# A nanobody against a DUF4166 protein: working around an exposed phenylalanine

The most distinctive feature of this site is a phenylalanine on an open strand face, with histidine and glutamine nearby and basic side chains along one edge. It belongs to a DUF4166 domain-containing protein from Gammaproteobacteria. The binder is a nanobody, numbered sequentially along the chain shown. Every structure and every change in binding below is computed by modelling; nothing was measured at the bench.

Target sequence: MGNIISRKMGASYDRLSPVIRGVHSGKKVIEGVIRVERGGLLADVICTLFRFPKQNHNCSLRVECHHSSDSILWVRNFDGLILRSHFFSSGNLLCEQMGLLRMYFYPVENDGVLEYRFLKTKFFGIPLPKIFSPKIYAREYEVDGVYCFSVKVSMFAVGKVIAYGGSMDVLTT

Starting binder sequence: EVQLVESGGGLVQAGGSLRLSCVASGITLAFSYLAWYRQPPGNERDWVATIQGSDIDYADSVKGRFTVSRDNAKNTLYLQMNSLEPEDTATYYCWDFLVNIWGQGTLVTVSS

The phenylalanine is F88 of the target. In the starting pose, binder residues Y33, W47 and D57 pack on it. Binder D55 faces target R102 and K122, while L98 reaches target G99 and L100. This is the first baseline.

## The strand face around F88

Mutant 1 carries three replacements: Y to F at position 33, D to E at position 55 and F to G at position 97. Y33 hydrogen-bonds to target H86 and packs on H86, F88 and Q97. D55 forms salt bridges with R102 and K122. F97 packs across R84, S85, H86 and Q97, with a backbone hydrogen bond to R84. Scored against the target, the mutant shows a large predicted gain in affinity and becomes the baseline. F33 keeps F88 and Q97, E55 keeps both salt bridges and adds a hydrogen bond to Y104, and G97 only grazes G99. Perhaps the less polar F33 suits F88 better, but the three replacements cannot be separated.

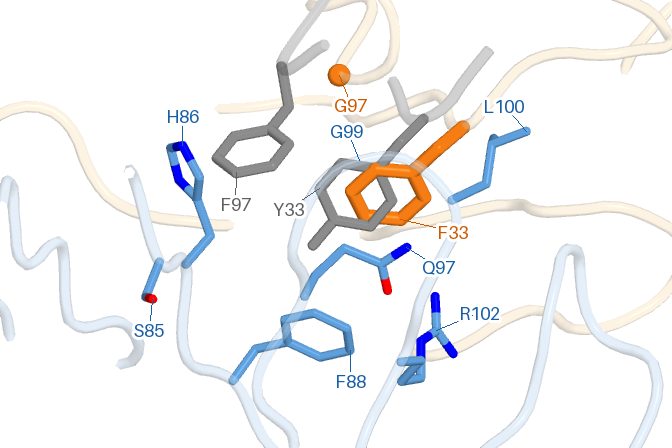
Close-up of Y33F and F97G, with the old side chains gray, the new ones orange and target residues blue, including H86, F88 and Q97. Each close-up shows one of several predicted models, with close polar atoms joined by dashes; only those that persist from model to model count as bonds in the text.

Mutant 2 replaces G with R at position 53 and E with Y at position 55. G53 sits lightly against target F124; E55 holds R102, K122 and Y104. For this variant, predicted binding probably deteriorates, and by a wide margin, so the baseline stays. The model finds no reliable placement for either new side chain. A likely reason is charge: the pair removes an acid and adds a base close to two basic target residues.

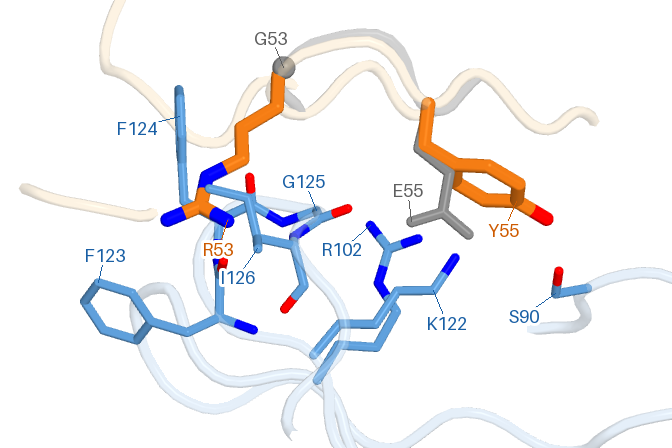
Close-up of G53R and E55Y, the variant laid onto the earlier design's pose, with target R102, K122 and F124 among the residues drawn.

Mutant 3 replaces F with Y at position 33 and A with R at position 59. F33 packs on target F88 and Q97, and A59 on D70. Following these replacements, the modelled complex shows impaired binding, a plain step down, and the baseline is kept. Y33 regains its hydrogen bond to H86 but no longer packs on F88, while R59 gains a salt bridge with D70. Two new polar contacts thus come with a weaker prediction, possibly because the tyrosine gives up its contact with F88.

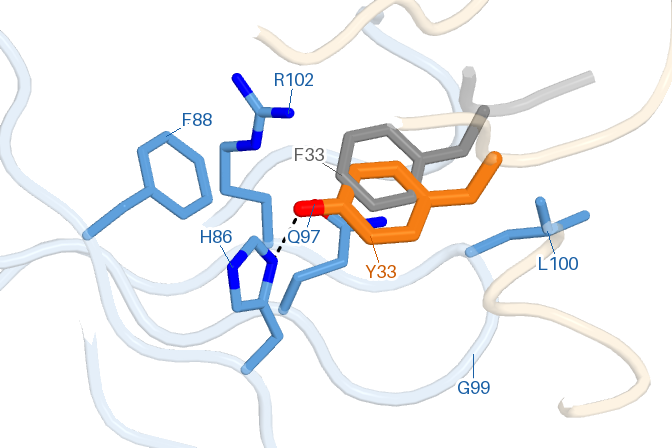
Close-up of F33Y, with target H86, F88 and Q97 among the residues drawn.

## The loops at L100 and F124

Mutant 4 replaces S with Y at position 32 and N with Q at position 100. S32 lies lightly against target L100 and F124, and N100 against R84. The variant shows much poorer predicted binding, and the baseline is unchanged. Y32 now packs on F124, and Q100 brushes G99 instead of R84. Nearby, binder Q52 trades hydrogen bonds to Q97 and the L100 backbone for one to R102. These contacts do not account for so large a drop.

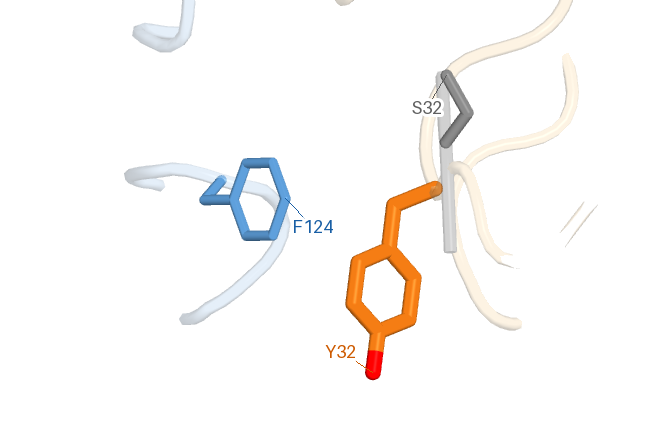
Close-up of S32Y, the old binder laid onto the new pose, with target F124 drawn.

Mutant 5 replaces F with R at position 33 and L with I at position 98. F33 packs on target F88 and Q97, L98 on L100. Its predicted affinity is sharply decreased relative to the baseline, which remains in place. Neither new residue settles into a trustworthy position. R33 would swap an aromatic ring for a positive charge in a neighborhood that already holds R102, a plausible cause, though I98 changes at the same time.

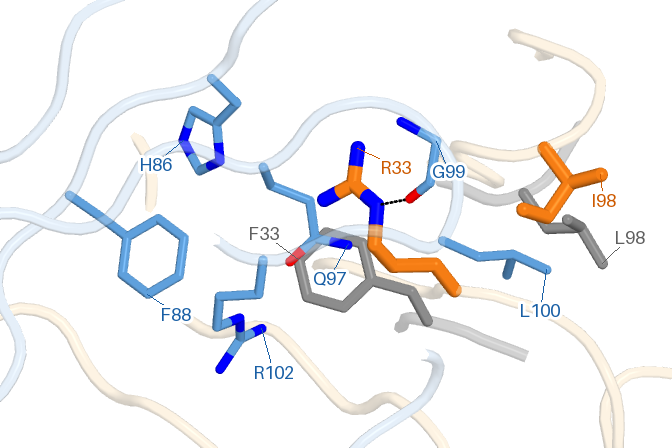
Close-up of F33R and L98I, with target F88, Q97, L100 and R102 among the residues drawn.

Mutant 6 replaces F with L at position 31 and L with F at position 98. F31 makes only slight contact with target L100 and F124; L98 packs on L100. Predicted binding with this pair improves, and both replacements are carried forward. F98 packs on L100 and F124 together, while L31 still grazes F124. The larger aromatic side chain probably helps by covering both hydrophobic residues, although the change at position 31 could contribute.

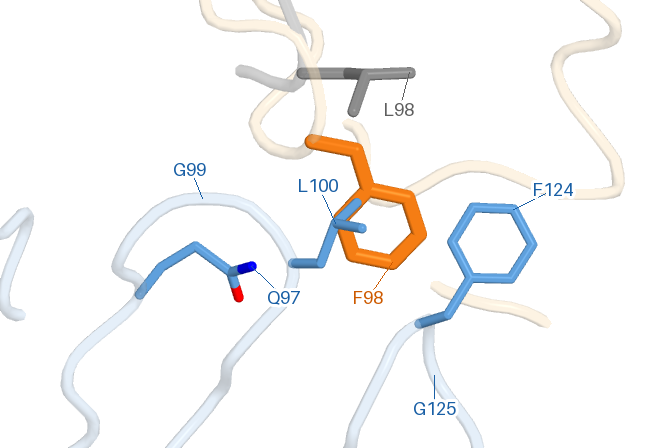
Close-up of L98F, with target L100 and F124 among the residues drawn.

## CDR1 and the basic residues

Mutant 7 replaces L with N at position 31, L with I at position 34 and E with D at position 55. L31 brushes target F124, L34 has no lasting target contact, and E55 forms a salt bridge with K122. Scored against the target, the mutant shows a large predicted loss in affinity and is not adopted. None of the three new residues holds a lasting contact. The shorter acid's lost salt bridge with K122 is a reasonable suspect, but N31 may share the blame.

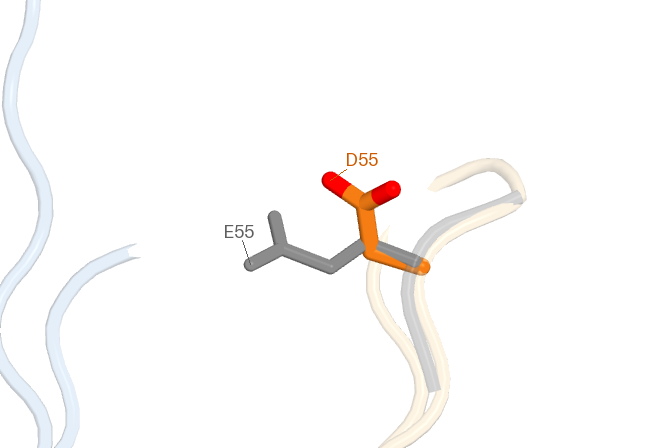
Close-up of E55D, the old binder laid onto the new pose, with no target residue close enough to be drawn.

Mutant 8 replaces L with I at position 34 and N with D at position 100. L34 makes no lasting target contact, and N100 lies lightly against target R84 and H86. For this variant, predicted binding probably improves, and it becomes the baseline. The listed contacts are the same as before at both positions. A negative charge near R84 is a sensible explanation, but I34 came along with it and the contacts alone do not settle the matter.

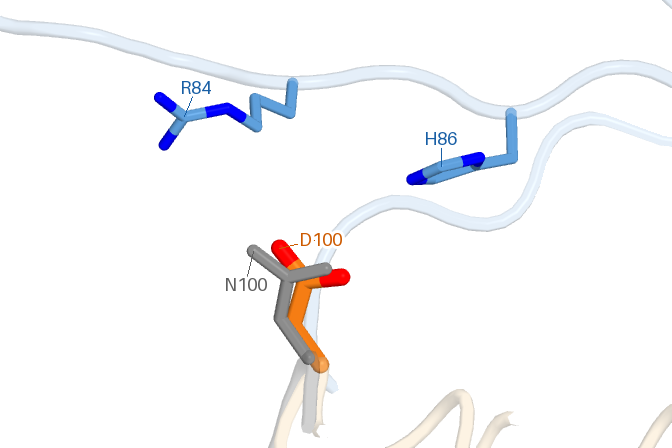
Close-up of N100D, with target R84 and H86 drawn.

## CDR3 between H86 and L100

Mutant 9 replaces F with Y at position 33, G with F at position 97 and F with S at position 98. F33 packs on target F88, Q97 and R102; G97 just reaches Q97 and G99; F98 packs on L100 and F124. Following these changes, the modelled complex shows badly impaired binding, and the baseline stands. The pose shifts. Y33 hydrogen-bonds to H86, and F97 spreads over R84, S85, H86 and Q97, but S98 merely skims R84. Losing the aromatic side chain that covered L100 and F124 may outweigh those gains.

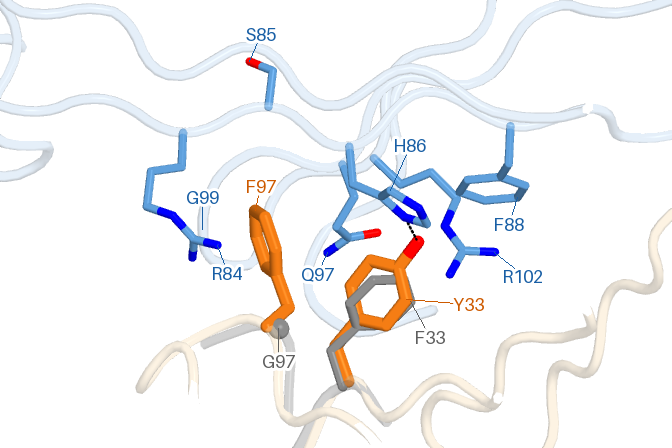
Close-up of F33Y and G97F, the old binder laid onto the new pose, with target R84, H86, F88 and Q97 among the residues drawn.

Mutant 10 replaces G with F at position 97, F with L at position 98 and D with N at position 100. G97 grazes target Q97 and G99, F98 packs on L100 and F124, and D100 brushes R84 and H86. The variant shows far poorer predicted binding, so nothing is carried over. F97 packs on Q97, L98 keeps only L100, and N100 stays lightly against R84. Reduced cover over F124 and a lost negative charge both fit the result, without showing which matters more.

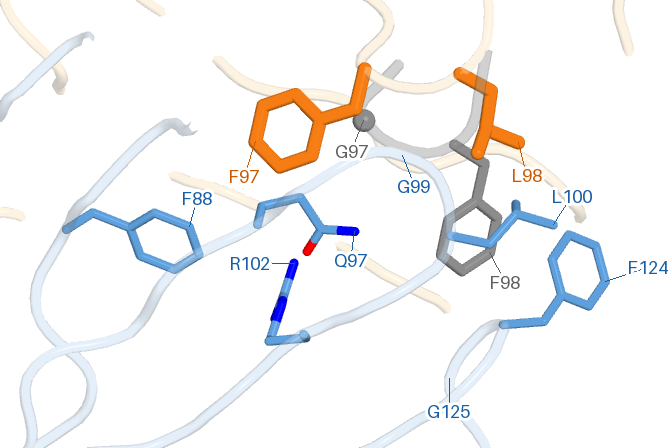
Close-up of G97F and F98L, with target Q97, L100 and F124 among the residues drawn.

Mutant 11 replaces F with Y at position 98 and V with A at position 99. F98 packs on target L100 and F124; V99 has no lasting target contact. Predicted affinity is matched to the baseline, which is retained. Y98 keeps both packing partners and its side chain adds a hydrogen bond to the G125 backbone. Preserved aromatic packing probably explains why so little changes.

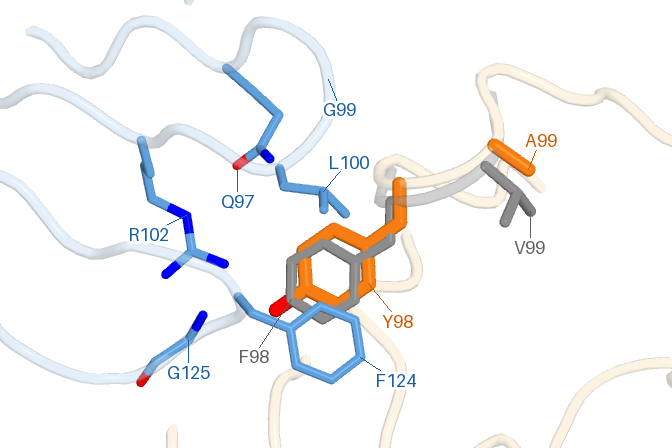
Close-up of F98Y and V99A, with target L100, F124 and G125 among the residues drawn.

## CDR1 beside R102 and K122

Mutant 12 replaces L with N at position 31 and F with Y at position 33. L31 has no lasting target contact in this baseline, whereas F33 packs on target F88, Q97 and R102. Predicted binding with this pair worsens greatly, and the baseline holds. The model cannot place either residue dependably. Both replacements add polarity beside a largely hydrophobic contact, which may be unfavorable.

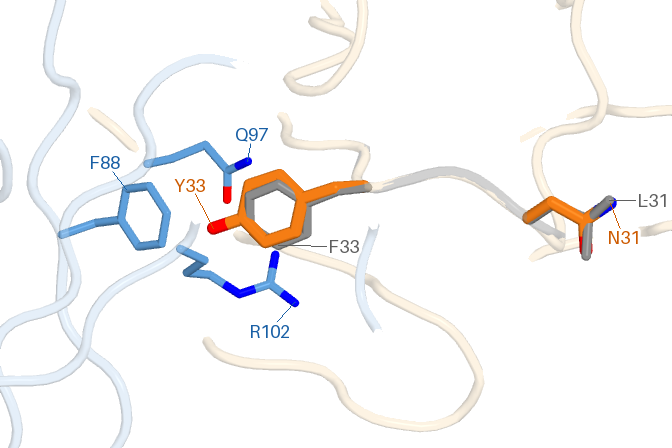
Close-up of L31N and F33Y, the variant laid onto the earlier design's pose, with target F88, Q97 and R102 drawn.

Mutant 13 replaces F with Y at position 33 and E with D at position 55. F33 packs on target F88, Q97 and R102, and E55 forms a salt bridge with K122. Scored against the target, it shows a large predicted loss in affinity and is set aside. Again, neither new side chain has a dependable position. The shorter acid may reach K122 less well, but the pairing leaves the cause open.

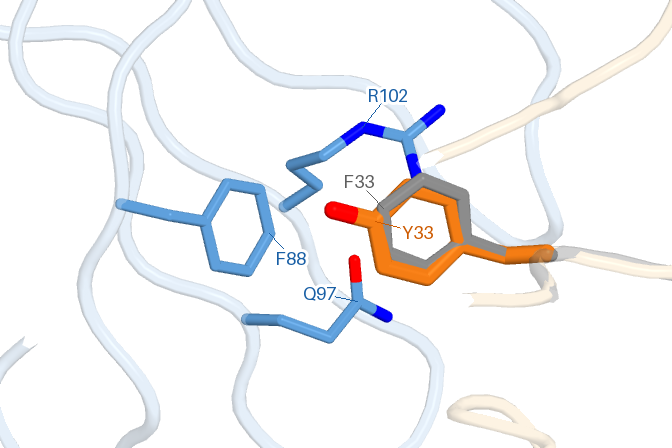
Close-up of F33Y, the variant laid onto the earlier design's pose, with target F88, Q97 and R102 drawn.

Mutant 14 replaces F with H at position 33 and Q with E at position 52. F33 has the same three partners; Q52 hydrogen-bonds to target R102 and the G125 backbone and packs on G125. For this variant, predicted binding probably persists unchanged, and the baseline is not replaced. H33 still packs on F88 and Q97 and hydrogen-bonds to Q97. E52 forms a salt bridge with K122, while E55 turns to R102 and Y104. An aromatic ring at 33 and added negative charge near basic residues plausibly keep the balance.

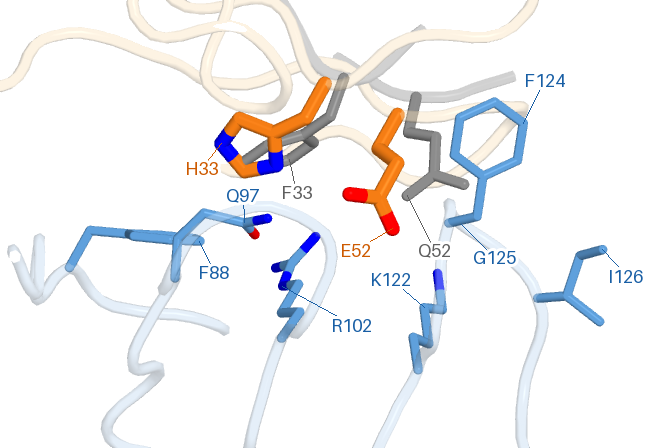
Close-up of F33H and Q52E, with target F88, Q97, R102 and K122 among the residues drawn.

## CDR3 from R84 to F124

Mutant 15 replaces G with F at position 97 and D with S at position 100. G97 grazes target Q97 and G99; D100 lies near R84 and H86. Following these replacements, the modelled complex shows severely impaired binding, and the baseline stays. F97 packs on H86, F88 and Q97, yet S100 has no lasting contact and binder W95 loses Q97. Removing the negative charge near R84 may contribute; F97's added packing evidently does not compensate.

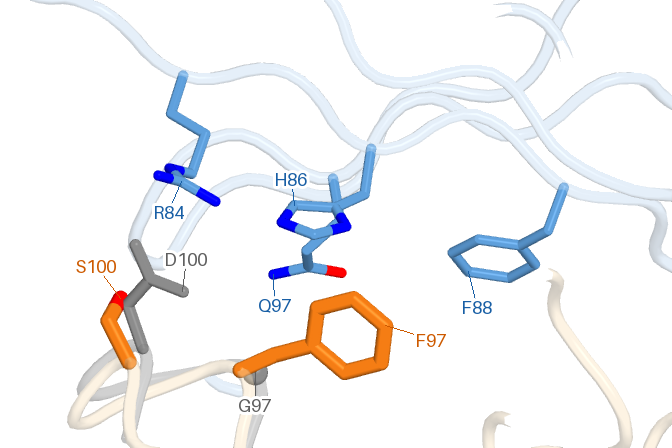
Close-up of G97F and D100S, with target R84, H86, F88 and Q97 drawn.

Mutant 16 replaces W with L at position 95 and F with S at position 98. W95 packs on target H86 and Q97, F98 on L100 and F124. The variant shows much poorer predicted binding and is not kept. L95 retains H86 alone, and S98 only skims G99 and L100. Two aromatic side chains disappear together, a likely reason for the loss.

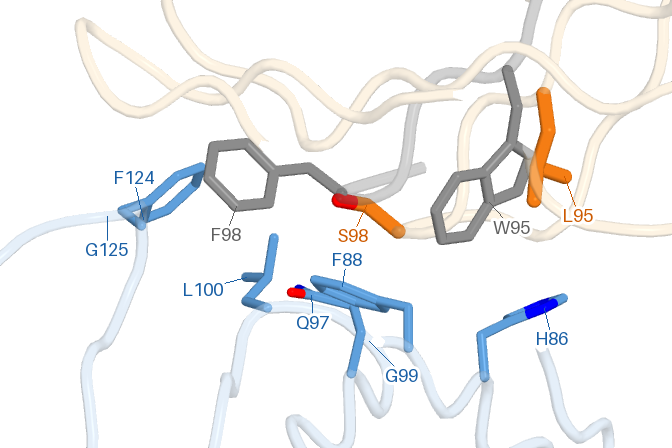
Close-up of W95L and F98S, with target H86, Q97, L100 and F124 among the residues drawn.

Mutant 17 replaces A with P at position 59, G with D at position 97 and F with Y at position 98. A59 packs on target D70, G97 grazes Q97 and G99, and F98 packs on L100 and F124. Predicted affinity is greatly decreased relative to the baseline. No new residue is placed with confidence. Since Y98 is tolerated in mutant 11, P59 or D97 is the likelier source of trouble, but the contacts do not show which.

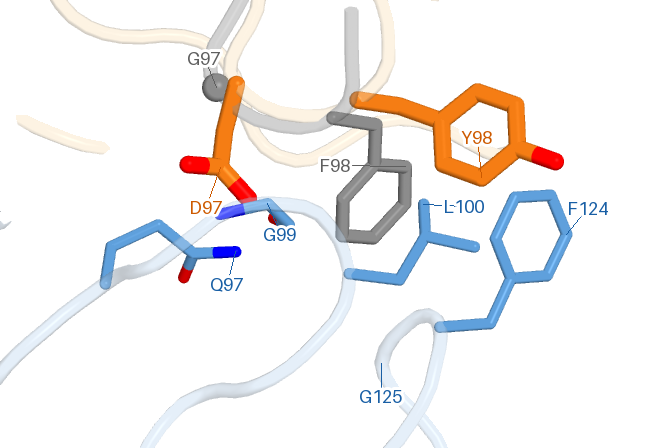
Close-up of G97D and F98Y, the variant laid onto the earlier design's pose, with target Q97, L100 and F124 among the residues drawn.

## The finished complex

The overall best is mutant 8, predicted to bind far better than the start. It differs by F31L, Y33F, L34I, D55E, F97G, L98F and N100D.

Final binder sequence: EVQLVESGGGLVQAGGSLRLSCVASGITLALSFIAWYRQPPGNERDWVATIQGSEIDYADSVKGRFTVSRDNAKNTLYLQMNSLEPEDTATYYCWDGFVDIWGQGTLVTVSS

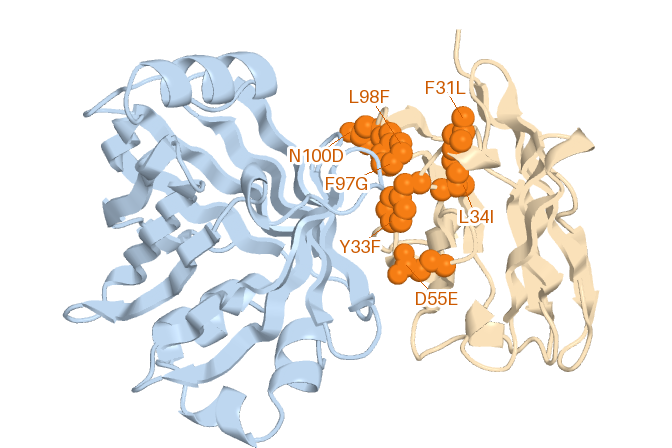
The whole final complex, target pale blue and binder pale orange, with the side chains that differ from the start as orange spheres.

## What this target wants from a binder

The predictions favor an aromatic side chain at binder position 33, over target F88 and Q97. Phenylalanine serves best here; histidine holds level alongside Q52E, while tyrosine and arginine appear only in weaker combinations. Position 98 also favors an aromatic, covering target L100 and F124. Phenylalanine or tyrosine can do this, though tyrosine fails in one combination; serine, leucine and isoleucine accompany losses from later baselines. W95, on H86 and Q97, looks worth keeping, though it was changed only alongside F98.

Toward target K122 and R102, position 55 favors an acid, with glutamate the safer choice over aspartate. Aspartate at position 100 probably suits nearby R84. Position 97 favors glycine: phenylalanine there gains contacts but accompanies a large predicted loss each time it returns. Small A59 fits beside D70, and neither arginine nor proline improves on it in the combinations tried.

What to avoid, then, is positive charge near R102 and K122, loss of the aromatic cover on L100 and F124, and bulk at position 97. Most replacements came in groups, so these are leanings rather than isolated effects. The broader lesson is that more contacts do not guarantee a better predicted binder.